# A minibinder against a sigma-70 factor

The starting design is a 70-residue minibinder modelled with two helices against its target, the DNA-directed RNA polymerase sigma-70 factor from Verrucomicrobiae.

Target: MADEIRTRQTLLLRLRSPEDRDSWAEFTEIYTPLLYGYCQKRSISHADTADIVQDVMRSVSLAMANFEYDPARGKFKGWLFTAVRHAVGKHFRKSSRRPLSIAEISVLQAMDERVDTSHEEEWETDYQRQLLAWALEKIQPEFNPRIWQVFEATALLDKPPEEVASEFGMSKNAVAVAKSRVLQRLREKVTSVDAEQWEQDLTNNRNLSKSKAAD

Starting design: DELRRHLRRSARGLRRIARVAFGGGDPAEVERALNALARIHLREEARFLGVDLSDEEIEDILDEIDDDDD

Binder helix 1 lays Ile17, Val20, Ala21 and Phe22 on a largely hydrophobic target surface, while its arginines gather around target Asp158. Helix 2 crosses target Thr125 and Arg129. All structures and outcomes here are computed predictions about the interface, not measurements.

Each mutant is compared with the parent, the best design so far. Mutated positions are always the binder's.

## Helix 1 and the salt bridges

Q: Val20 rests on target Leu183, with a backbone hydrogen bond to Arg187, and Phe22 lies against target Gln128, Leu131, Leu132 and Val190. What does V20N/F22Y do?

A: It is expected to hurt badly, and the model finds no reliable placement. Both mutations bring polar groups to a greasy surface, where shedding water is probably costly, though either could be responsible.

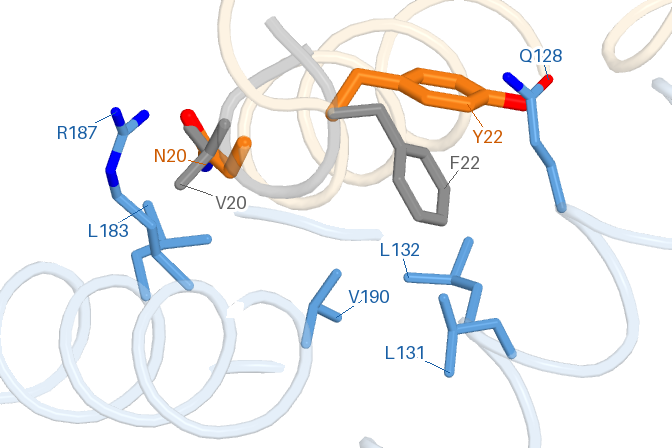
V20N/F22Y overlaid on the parent's pose near target Leu131, Leu132, Leu183 and Val190, with old side chains gray, new ones orange and target residues blue. These views use one predicted model apiece and draw its polar contacts as dashes; the description keeps to bonds found in a majority of the models.

Q: Arg16 forms a salt bridge with target Asp158, close to Lys179, and Glu44 forms one with target Arg129. How does R16K/E44T fare?

A: The mutant is less likely to bind, by the model, and its position is uncertain. Threonine cannot replace glutamate's charge, and lysine offers fewer hydrogen bonds than arginine, so either pairing may suffer.

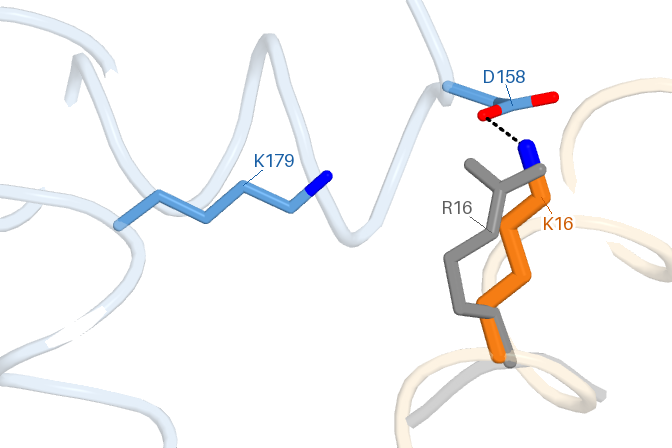
R16K with target Asp158 and Lys179.

Q: Ile17 nestles among target Phe151, Ala155, Leu156 and Leu183, while Ala18 grazes Leu132. What follows from I17W/A18R?

A: Binding becomes far less likely in the model, with no dependable pose. Tryptophan may overfill the space, or arginine may put charge too near the hydrophobic patch.

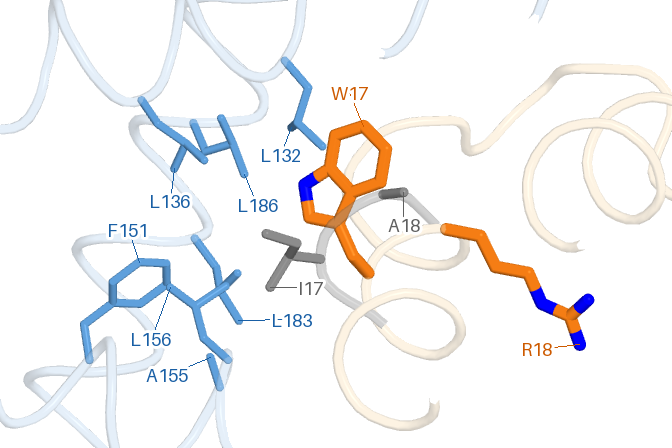
I17W/A18R overlaid on the parent's pose, with target Leu132, Phe151, Leu156 and Leu183.

## Helix 2

Q: Ile40 leans on target Thr125 and Arg129. What is the effect of I40A?

A: It is expected to help greatly, and this mutant becomes the parent. Ala40 touches only Arg129. Since a gain comes with less contact, isoleucine may have been too bulky for the helix to settle comfortably.

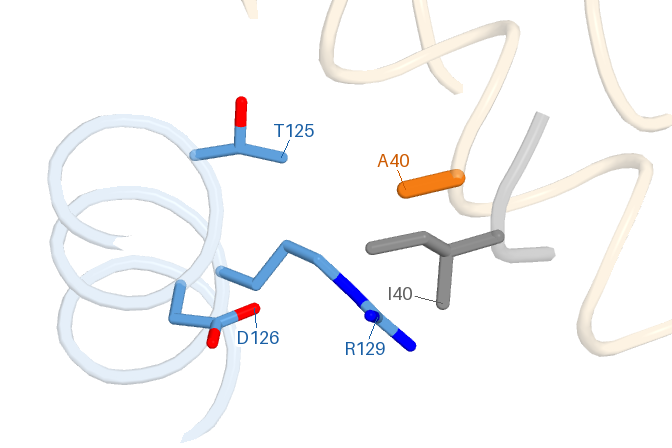
I40A beside target Thr125, Asp126 and Arg129.

Q: Glu29 makes a salt bridge with target Lys75. What about E29W?

A: The model makes binding much less likely and cannot place the binder convincingly. Losing the charge pair and putting a large ring in polar surroundings are both plausible causes.

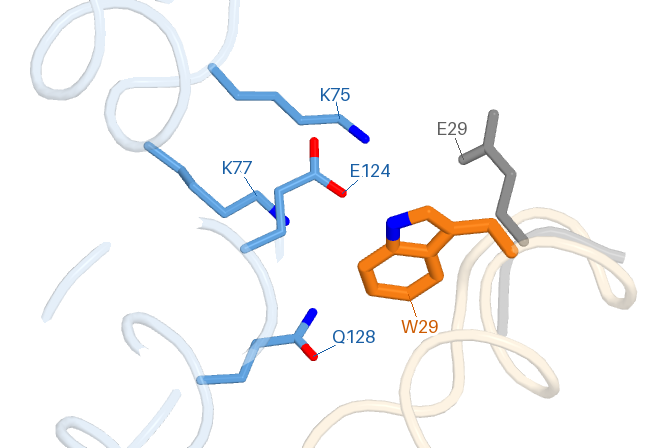
E29W with target Lys75, Lys77, Glu124 and Gln128.

## The hydrophobic patch and the Arg129 surface

Q: Ala21 sits against target Leu186 and Val190, and Gly24, in the following loop, brushes Gln197. What does A21P/G24A do?

A: A large loss is predicted, and no clear pose emerges. Proline lacks the backbone hydrogen a helix needs and may distort this stretch, although the loop mutation could contribute.

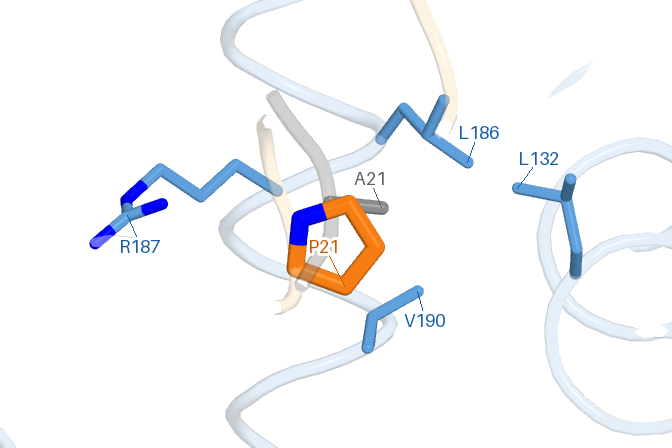
A21P overlaid on the parent's pose near target Leu186, Arg187 and Val190.

Q: In the parent, Val20 contacts target Leu183. How does V20R fare?

A: This single mutation is expected to hurt severely, leaving the binding arrangement unresolved. It puts a long, positive side chain beside a leucine and near target Arg187. Together with the earlier asparagine mutant, this suggests that the site prefers a compact nonpolar residue.

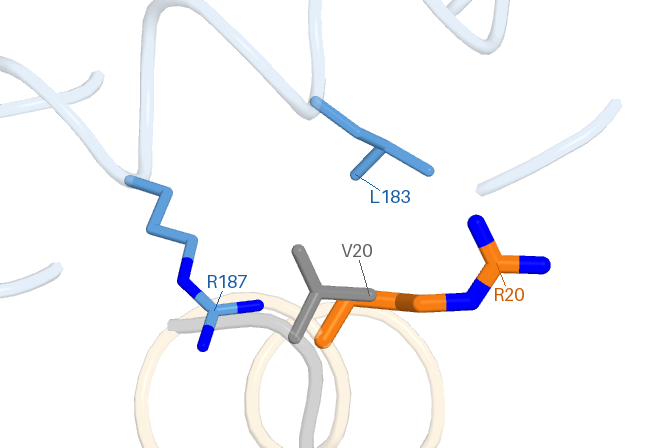
V20R with target Leu183 and Arg187.

Q: Ala40 touches target Arg129. What happens with A40F?

A: By the model, the mutant is far less likely to bind, and no trustworthy complex results. The ring probably needs more room than exists here, consistent with alanine's advantage over isoleucine.

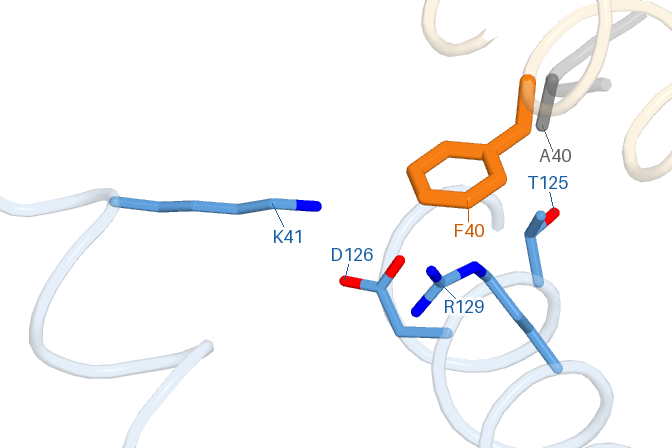
A40F among target Lys41, Thr125, Asp126 and Arg129.

## The two ends of helix 1 and position 33

Q: Arg9 now only skims target Leu156, Leu157, Asp158 and Pro160. What does R9K change?

A: Predicted binding stays about level, and the parent is kept. Lys9 rests against Asp158, so either long, positive side chain seems adequate.

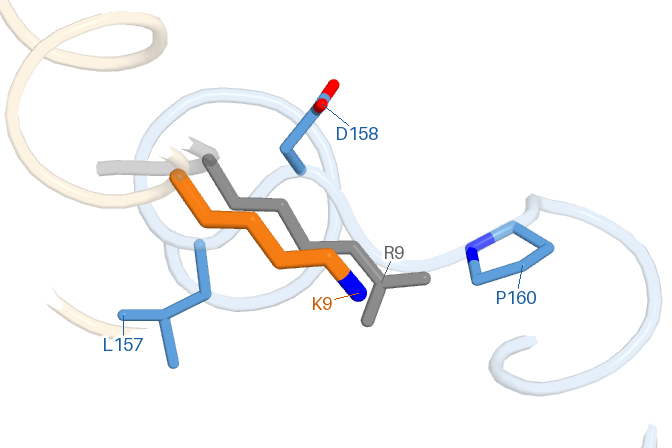
R9K near target Leu157, Asp158 and Pro160.

Q: Arg15 has no lasting target contact, and Gly24 lightly meets target Gln197. What comes of R15K/G24D?

A: The pair is expected to help, and both mutations pass into the new parent. Lys15 remains uninvolved, while Asp24 forms a salt bridge with target Arg187. That bridge is the likelier explanation, but neither mutation is tested alone.

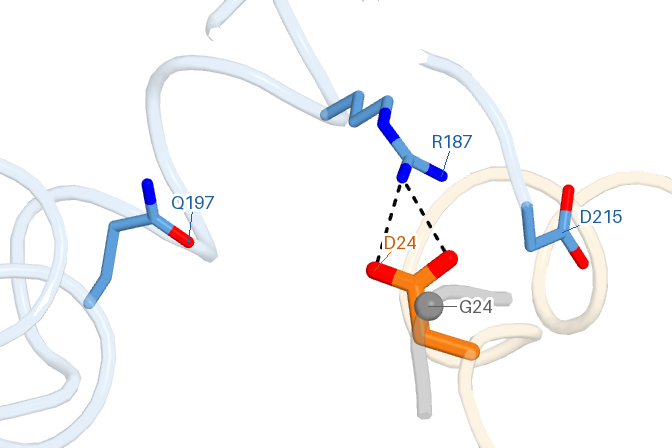
G24D with target Arg187, Gln197 and Asp215.

Q: In this parent Arg9 lies against target Asp158, and Ala33 just reaches Gln128. How does R9H/A33S compare?

A: The model sees little difference, so neither mutation is kept. His9 contacts Asp158 and hydrogen-bonds to it, while Ser33 only grazes Gln128. A hydrogen-bonding ring can apparently stand in for arginine.

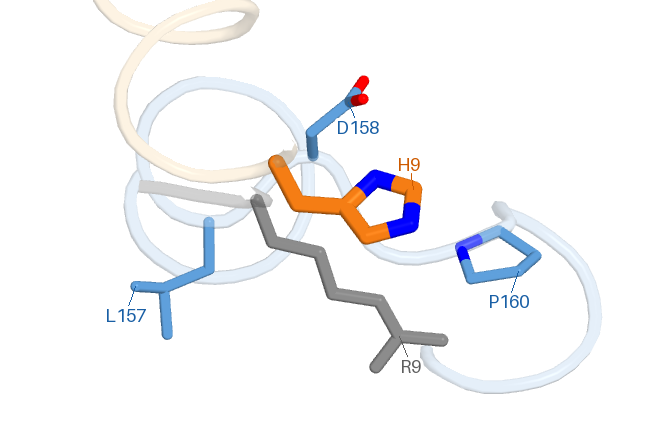
R9H near target Leu157, Asp158 and Pro160.

Q: Ala33 makes only glancing contact with target Gln128. What does A33R do?

A: It is expected neither to help nor to hurt, and the parent stays. Arg33 reaches target Glu124 but approaches the positive Lys77, and binder Glu29 now sits near the like-charged Glu124. Attraction and repulsion may cancel.

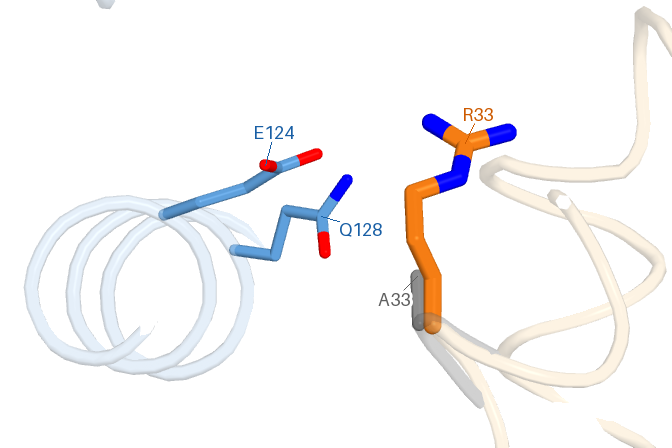
A33R with target Glu124 and Gln128.

Q: Arg9 contacts target Asp158, and Phe22 covers target Gln128, Leu131, Leu132 and Val190. What is the result of R9E/F22L?

A: The mutant is much less likely to bind, by the model, which settles on no credible pose. Glutamate may repel Asp158, and leucine may leave part of the ring's space empty. Their effects cannot be separated.

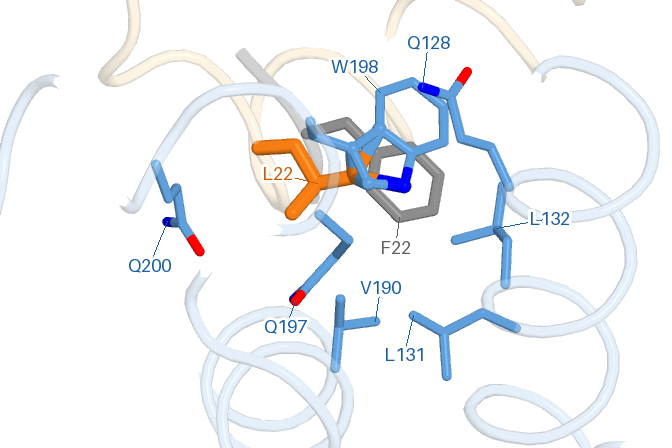
F22L among target Gln128, Leu131, Leu132 and Val190.

## Helix 2 and its surroundings

Q: Leu14 brushes target Leu132, and Ala40 rests on Arg129. What does L14E/A40V do?

A: Binding becomes more likely in the model, and both mutations are carried forward. Val40 touches Thr125 as well as Arg129, perhaps filling the space without isoleucine's crowding. Glu14 lightly contacts Arg129 and Leu132 and may add some charge attraction, so credit cannot go to valine alone.

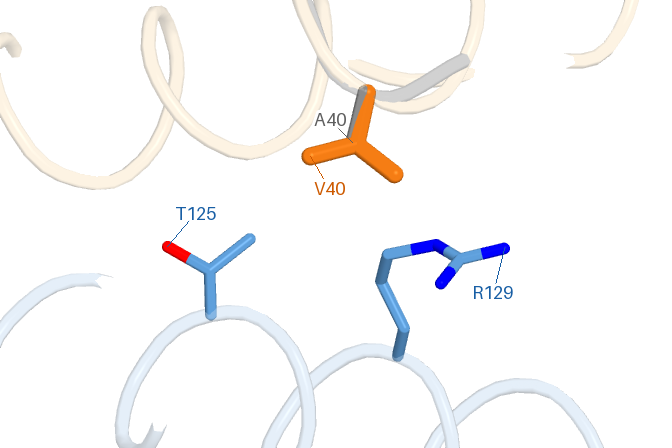
A40V with target Thr125 and Arg129.

Q: Neither Phe48 in helix 2 nor Ser54 in a loop holds a consistent target contact. What about F48R/S54T?

A: The prediction is essentially unchanged, and the parent remains. The new residues also make no stable contact, which probably explains the indifference.

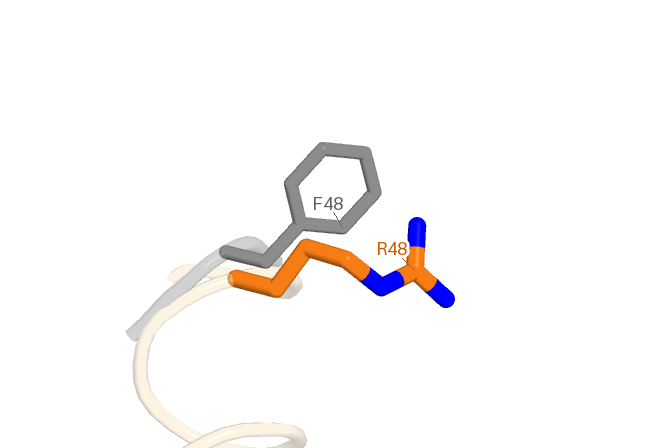
F48R, with no target residue close enough to draw.

Q: Ala33 still grazes target Gln128, and Ser54 has no regular partner. How does A33R/S54T fare?

A: The mutant is about as likely to bind as its parent, by the model, and is not adopted. Arg33 forms salt bridges with target Glu124 and Glu196, while Thr54 stays uninvolved. The nearby target Lys77 may offset the new bridges.

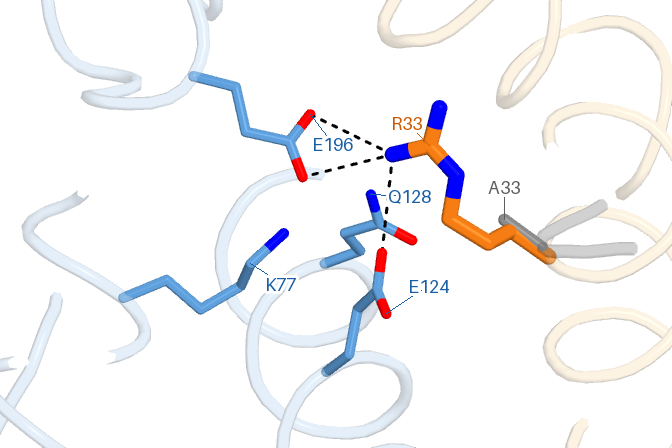
A33R among target Lys77, Glu124, Gln128 and Glu196.

## The whole interface

The best design carries L14E/R15K/G24D/I40V. By the model, it is far more likely to bind than the starting design, and its interface is predicted with confidence.

Final design: DELRRHLRRSARGEKRIARVAFGDGDPAEVERALNALARVHLREEARFLGVDLSDEEIEDILDEIDDDDD

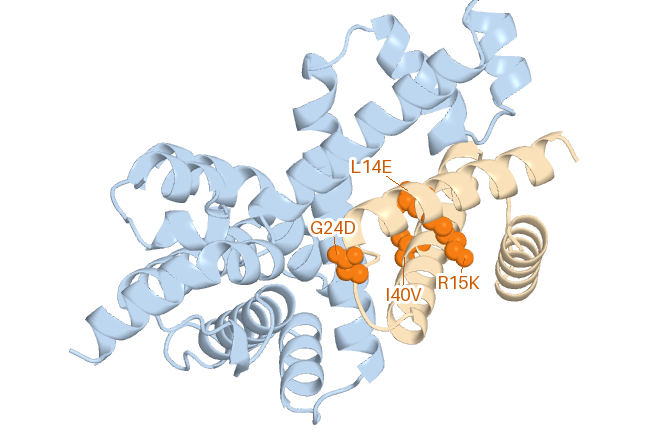
The final complex, with the target pale blue, the binder pale orange and side chains that differ from the start as orange spheres.

The predictions favor a hydrophobic center on binder helix 1: Ile17 against target Leu132, Leu156 and Leu186, Val20 on Leu183, Ala21 on Val190, and Phe22 across Gln128, Leu131, Leu132 and Val190. Every mutant altering these four fares much worse, though only V20R isolates one position. Added charge, polarity, bulk or proline looks risky here.

On helix 2, binder Leu37 and a small side chain at position 40, alanine or valine, suit the surface around target Arg129. Isoleucine at 40 is disfavored, as is phenylalanine.

Around this center, the predictions favor complementary charges: binder Arg12 and Arg16 with target Asp158, binder Asp24 with target Arg187, and binder Glu44 with target Arg129. Position 9 accepts arginine, lysine or histidine, while glutamate is suspect. Tryptophan in place of binder Glu29 is best avoided. The substitutions tried at 33, 48 and 54 make little predicted difference, even when they add salt bridges.